A binder for this site had to cover greasy side chains while accommodating the charges scattered around them. The target, a sigma-70 factor of the Sigma-E family for the RNA polymerase of Motilibacter rhizosphaerae, presented a largely helical surface on which leucines and aromatic rings lay among arginines and acidic residues.

The target sequence was: MRQPPERDEEFVAFVAATSQRLLHVAWLVCGDRHRAEDLVQTALAGTYRHWGRVRQQDAYAYARRAVLNANISWWRRLARERFVEPPELPGPDEAERSDVRESLRASLLALTARERAVVVLRYLEDLSEEQTAAELDIARGTVKSTASRALAKLRADAGAAALAEGR

The starting design, a minibinder of 78 residues, was: MELIEKFEEYLAEMEEAAEAGDKEEVKKVYKAFKADYKEAKKTIPPSEQSVFGDLIMAVFFLAFKADDDDDDRRRRRR

All structures and binding changes described here were computed, and none was measured. The binder's third helix supplied most of the starting interface, running from target His24 past Leu124 to Arg155, while its second helix approached target Asp126. Each design was made from, and compared with, the best one so far, called the reference.

With F60N, the binder was predicted to grip the target better. Both the old phenylalanine and the new asparagine, in the third helix, rested against target Tyr123, so that contact did not require a ring. Elsewhere, the backbone of binder Ser50 gained a hydrogen bond to target His24, suggesting that the smaller residue let the helix settle more favorably. This design became the reference.

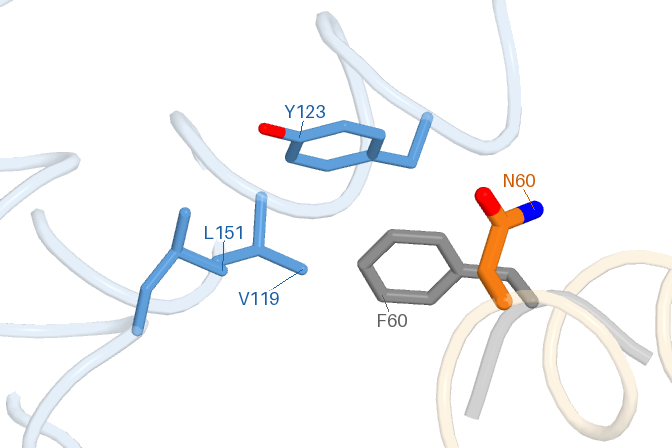
F60N is shown with the old side chain in gray, the new one in orange, and target Val119, Tyr123 and Leu151 in blue. Each close-up shows one of several predicted models, with close polar atoms joined by dashes; a bond that most other predictions lack is treated as absent in the text.

Consider next D54H, which hurt predicted binding severely. Binder Asp54, in the third helix, had lain against target His24 and hydrogen-bonded to it, whereas the mutant could not be placed reliably on the target. A small carboxylate probably suited this neighborhood, close to target Arg101, better than a bulkier imidazole did. The mutation was discarded.

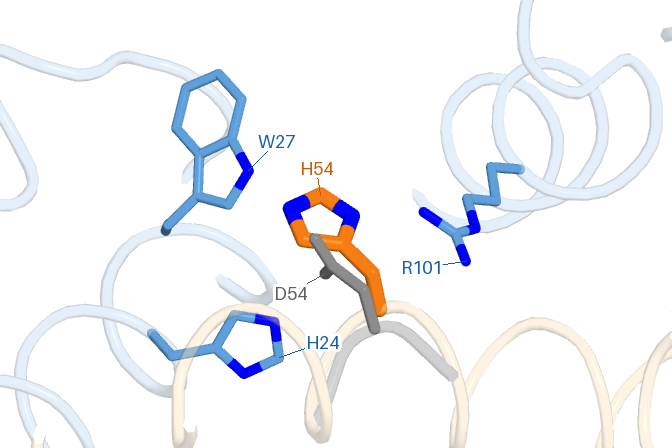
D54H is overlaid on the earlier pose, beside target His24, Trp27 and Arg101.

When Y37F/F64L was engineered into the binder, the modelled target found it a looser partner. Tyr37, in the binder's second helix, had hydrogen-bonded to the backbone of target Leu124, but phenylalanine, lacking the hydroxyl, made no lasting contact. Binder Leu64 still met target Leu151 and Leu154, exchanging Tyr123 for Arg155. The missing hydroxyl was a plausible cause, although the two effects could not be separated. Neither mutation was kept.

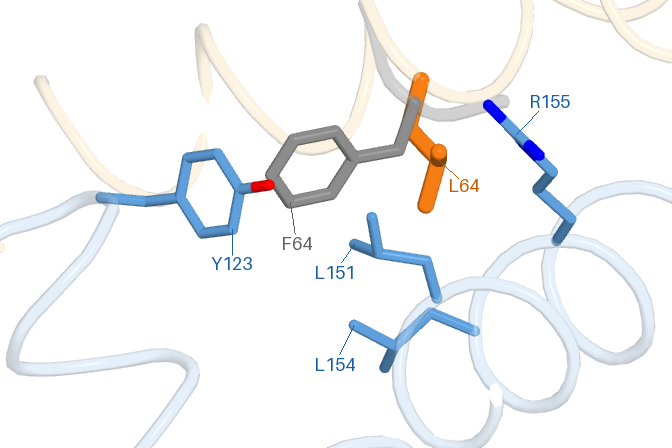
F64L is shown with target Tyr123, Leu151, Leu154 and Arg155.

With Q49F/S50T, the computed grip improved. Early in the third helix, Phe49 still leaned on target Arg21 but gave up the glutamine's hydrogen bonds to the backbone of Ala17 and Arg21. Binder Thr50 stayed against target His24 without the earlier backbone hydrogen bond, and binder Lys41 gained contact with target Asp126. These contacts did not readily explain the improvement. Both mutations entered the reference.

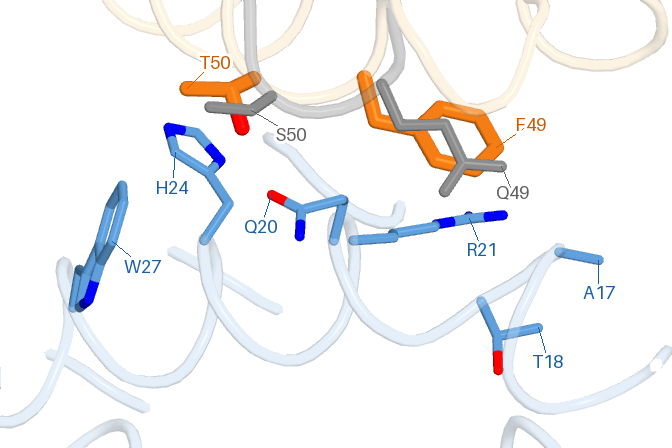
Q49F/S50T is shown near target Ala17, Gln20, Arg21 and His24.

Turning to L55F, this mutation weakened predicted binding. Leucine and phenylalanine alike only grazed target Arg101 from the third helix, so the ring found little to cover. Binder Asn60 and Asp68 actually gained contacts with the target, leaving the decline unexplained. Leu55 was retained.

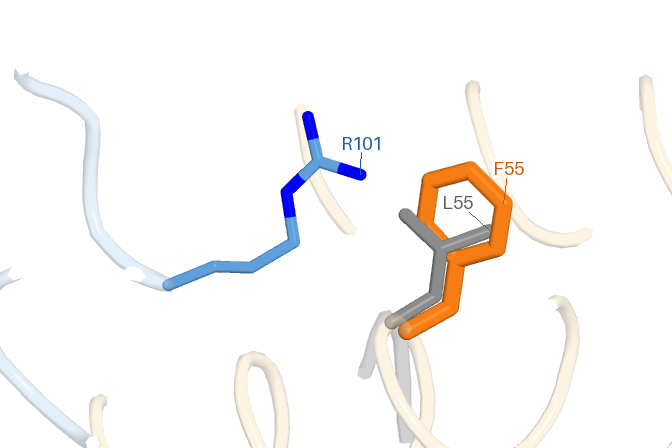
L55F is shown beside target Arg101.

Once D54A/M57L was introduced, the binder became a far looser partner in the prediction. Binder Asp54 had hydrogen-bonded to target His24 and touched Arg101, while binder Met57 had nestled against target Leu104, Tyr123 and Leu124. No dependable arrangement of the mutant complex emerged. Losing the carboxylate, replacing a flexible side chain with a branched one, or both could have been responsible. The reference stood.

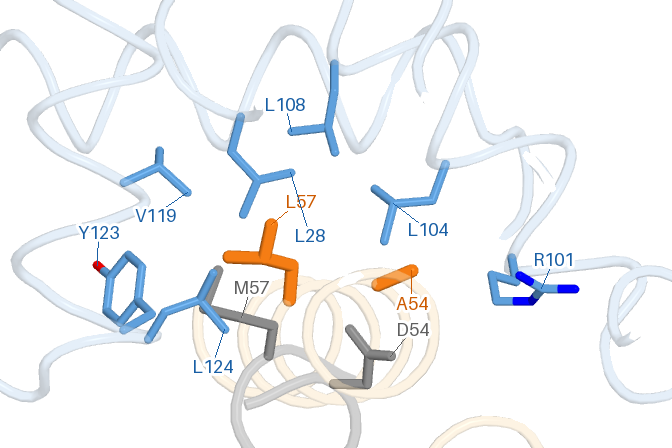
D54A/M57L is shown among target Arg101, Leu104, Val119, Tyr123 and Leu124.

With R78F, the binder was expected to hold the target about as well as before. Neither side chain, at the tip of the binder's C-terminal tail, engaged the target consistently, which probably explained why trading a charge for a ring mattered so little. The mutation was not carried forward.

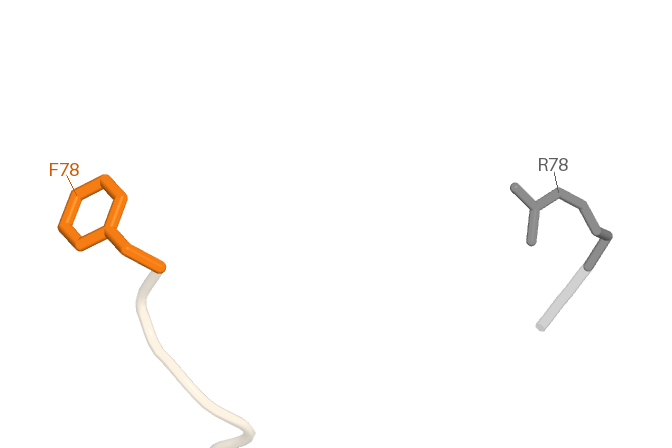
R78F is shown with the old binder laid onto the new pose and no target residue close enough to draw.

Now consider N60V, which greatly harmed modelled binding. Valine preserved the asparagine's contact with target Tyr123 and added Leu124, but the binder shifted. Its Phe61 lost target Ser103 and Ser107, and its Phe64 lost target Leu154. A local hydrophobic gain had apparently disturbed packing farther along the helix, and Asn60 stayed.

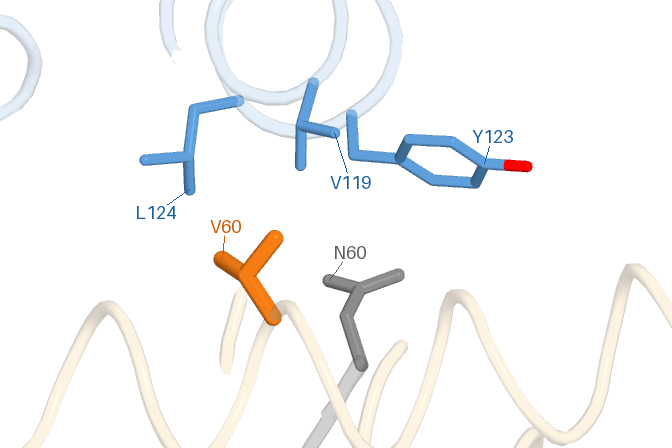
N60V is shown with target Val119, Tyr123 and Leu124.

When F49L/F61V/K65G was built in, the target was predicted to find the binder a tighter partner. All three positions lay in the third helix. Leu49 reached target Gln20 and His24 as well as Arg21, and its backbone hydrogen-bonded to His24. Binder Val61 kept target Leu154 and gained Arg155 while leaving Ser103, Leu104 and Ser107. Binder Gly65 lacked the lysine's hydrogen bond to the target Arg155 backbone.

The binder also moved, bringing its Lys34 into a salt bridge with target Asp126 and its Tyr37 against target Leu124 and Asp126. Smaller side chains may have permitted this seating, though no single mutation could be credited. All three joined the reference.

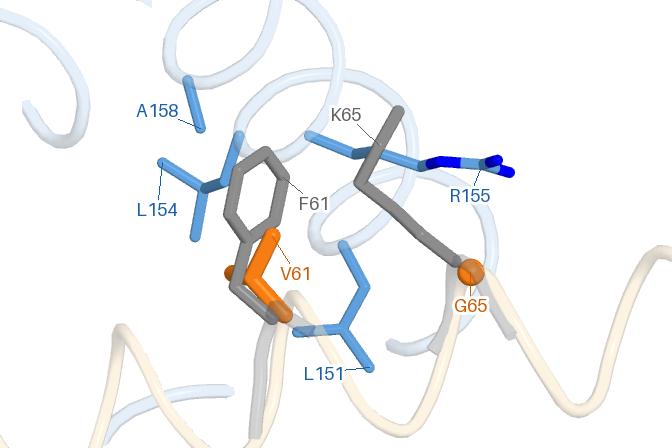
F61V/K65G is shown near target Leu151, Leu154 and Arg155, with the old binder laid onto the new pose.

With G53S, the binder took a firmer predicted hold. Gly53, in the third helix, had scarcely reached target Leu104 and Leu124. Serine packed against Leu124 and hydrogen-bonded to target His24, apparently filling a small gap while giving the histidine a polar partner. This design became the reference.

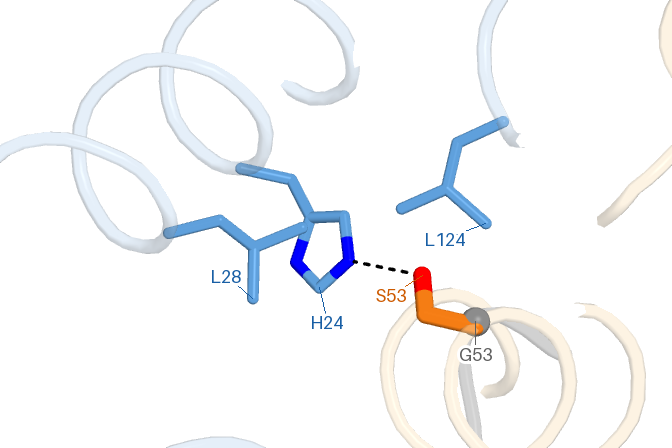
G53S is shown with target His24, Leu28 and Leu124.

The next case, K38E, hurt computed binding badly. Lys38, in the binder's second helix, had only brushed target Asp126, but glutamate placed a negative charge beside that carboxylate. Binder Lys41 also lost its packing against Asp126, and binder Phe64 lost target Ser148. Repulsion was the likely cause, since charges can act without close packing. Lys38 was retained.

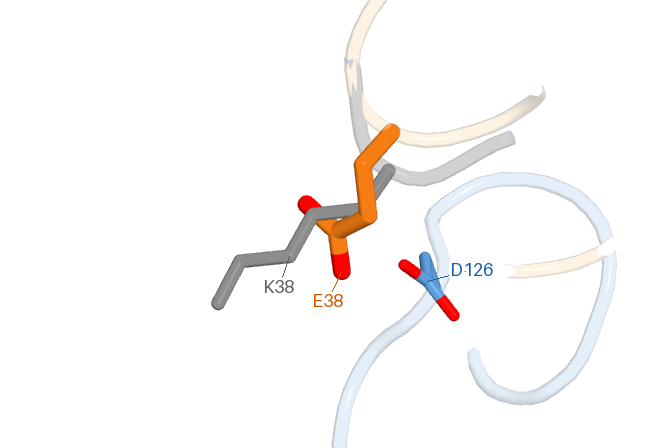
K38E is shown beside target Asp126.

When F64S was engineered in, the binder remained an essentially unchanged partner in the model. Late in the third helix, Phe64 had covered target Ser148, Leu151 and Ala152. Serine kept Leu151 and hydrogen-bonded to target Arg155, perhaps offsetting the lost packing. The reference kept Phe64.

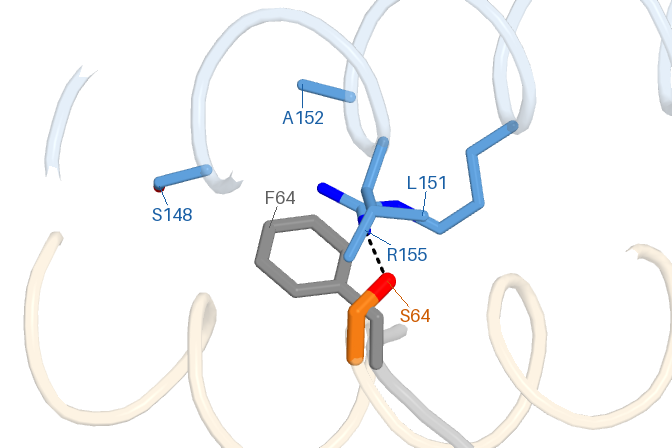
F64S is shown with target Ser148, Leu151, Ala152 and Arg155.

With K34E/L55E/I56V, the predicted grip was far worse. Binder Glu34 lost the lysine's salt bridge to target Asp126, whereas binder Glu55 formed one with target Arg101, which leucine had hardly reached. Binder Val56, like isoleucine, lay against target Leu124. The binder shifted, and its Leu49 parted from target His24. Charge reversal near Asp126 was a reasonable suspect, but it was not tested alone here. None of these mutations was kept.

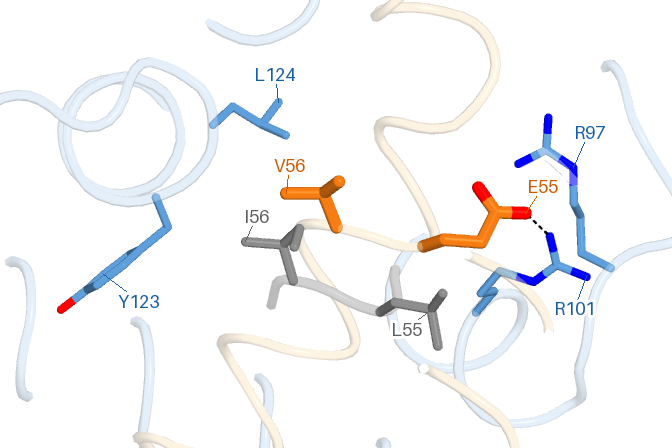
L55E/I56V is shown near target Arg97, Arg101, Tyr123 and Leu124.

Take next K41H/N60V/G65L, which sharply reduced predicted binding. Lys41, in the binder's second helix, had formed a salt bridge with target Asp126 and a hydrogen bond to the Glu125 backbone, while histidine merely rested on target Arg21. Binder position 60 exchanged target Tyr123 for Leu124, and binder Leu65 only skimmed the surface around target Arg155. As the binder moved, its Tyr37 and Leu49 lost their hydrogen bonds to the target. N60V had already been unfavorable alone, so the decline could not simply be assigned to His41. The reference stood.

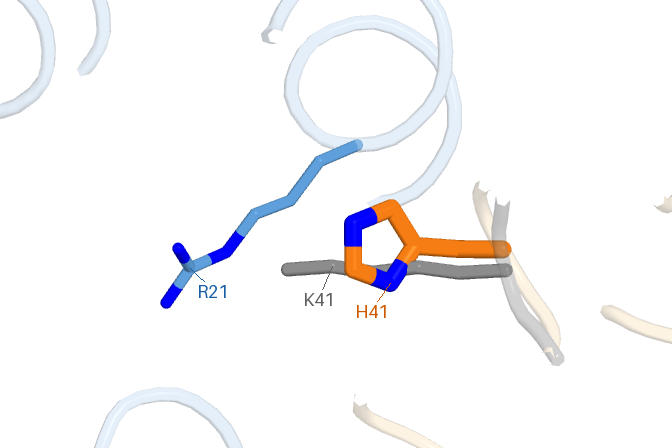
K41H is shown beside target Arg21, with the old binder laid onto the new pose.

When K41R was introduced, the target was expected to find the binder much the same partner. Arginine preserved the hydrogen bond to the backbone of target Glu125 and moved the salt bridge from Asp126 to Glu125. Either long, positive side chain seemed able to serve this acidic patch. Lys41 remained in the reference.

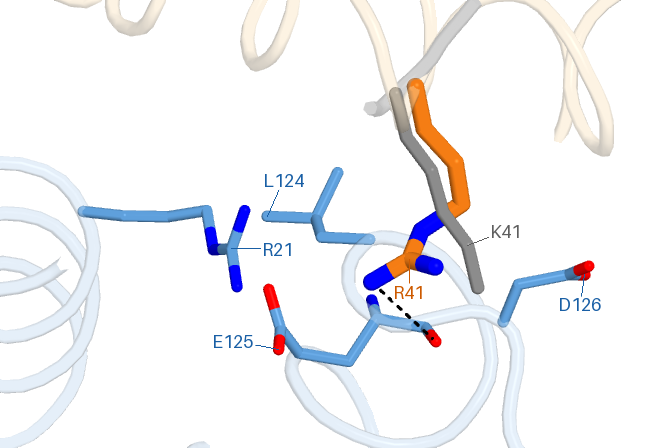
K41R is shown with target Arg21, Leu124, Glu125 and Asp126.

With F64Y, the modelled grip was about the same. Tyrosine kept the ring's contacts with target Ser148, Leu151 and Ala152 and added a hydrogen bond to Ser148, while binder Asp54 lost contact with target Arg101. A new hydrogen bond often just replaces one to water, which may have limited its value. The mutation was not adopted.

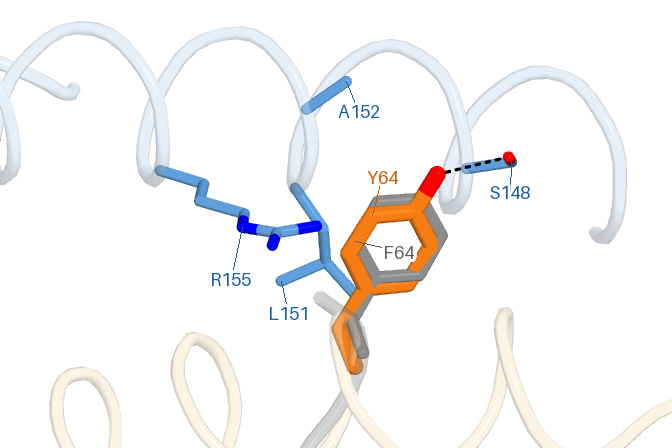
F64Y is shown with target Ser148, Leu151, Ala152 and Arg155.

Consider Y37R, which was very damaging to predicted binding. Binder Tyr37 had lain against target Leu124 and Asp126 and hydrogen-bonded to the Leu124 backbone. Arginine instead formed a salt bridge with Asp126. The binder shifted and, despite gains along its third helix, lost the Lys34 salt bridge and the Lys41 hydrogen bond to the target. The arginine may have competed with these lysines for the same acidic patch. Tyr37 was retained.

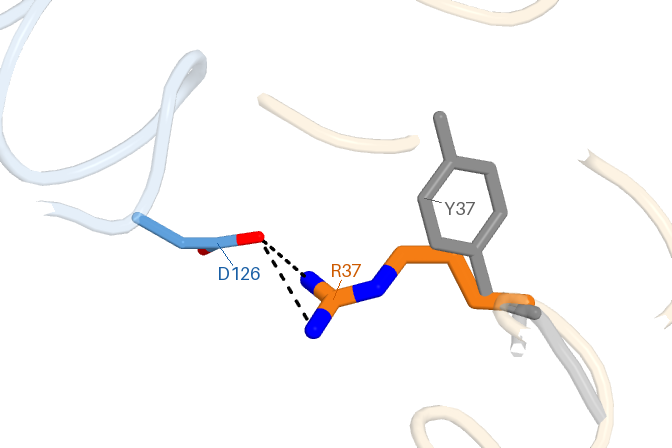
Y37R is shown beside target Asp126, with the old binder laid onto the new pose.

The best design overall was the reference established by G53S. It carried Q49L/S50T/G53S/F60N/F61V/K65G, had a confidently modelled interface, and was predicted to bind far better than the starting design.

Its sequence was: MELIEKFEEYLAEMEEAAEAGDKEEVKKVYKAFKADYKEAKKTIPPSELTVFSDLIMAVNVLAFGADDDDDDRRRRRR

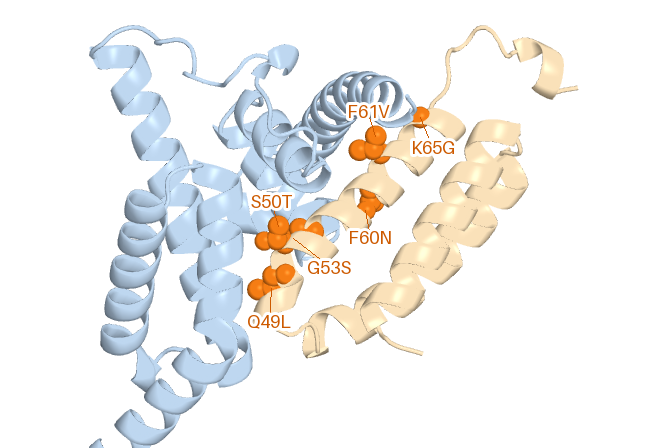
The whole final complex is shown with the target in pale blue, the binder in pale orange, and side chains that differ from the start as orange spheres.

Taken together, the predictions favored a binder whose third helix combined a hydrophobic center with compact neighbors. Binder Ile56 and Met57 covered target Leu124, with the methionine also reaching Leu104 and Val119. Binder Leu49 and the small hydroxyl side chain of Ser53 engaged target His24, and binder Asp54 lay against target Arg101. Facing target Tyr123, asparagine at binder position 60 was preferred to phenylalanine or valine. Binder Val61 and Phe64 covered the target helix from Ser148 to Arg155, although position 64 tolerated serine and tyrosine.

On the binder's second helix, the predictions favored tyrosine at position 37, bonded to the target Leu124 backbone, with lysine at 34 and lysine or arginine at 41 facing the target's acidic Glu125 and Asp126. They argued against acidic residues near that patch, arginine at binder position 37, phenylalanine at 55, valine at 60 and the replacements tried for Asp54. A new salt bridge or hydrophobic contact was no guarantee of better predicted binding, and had to be weighed against what it displaced.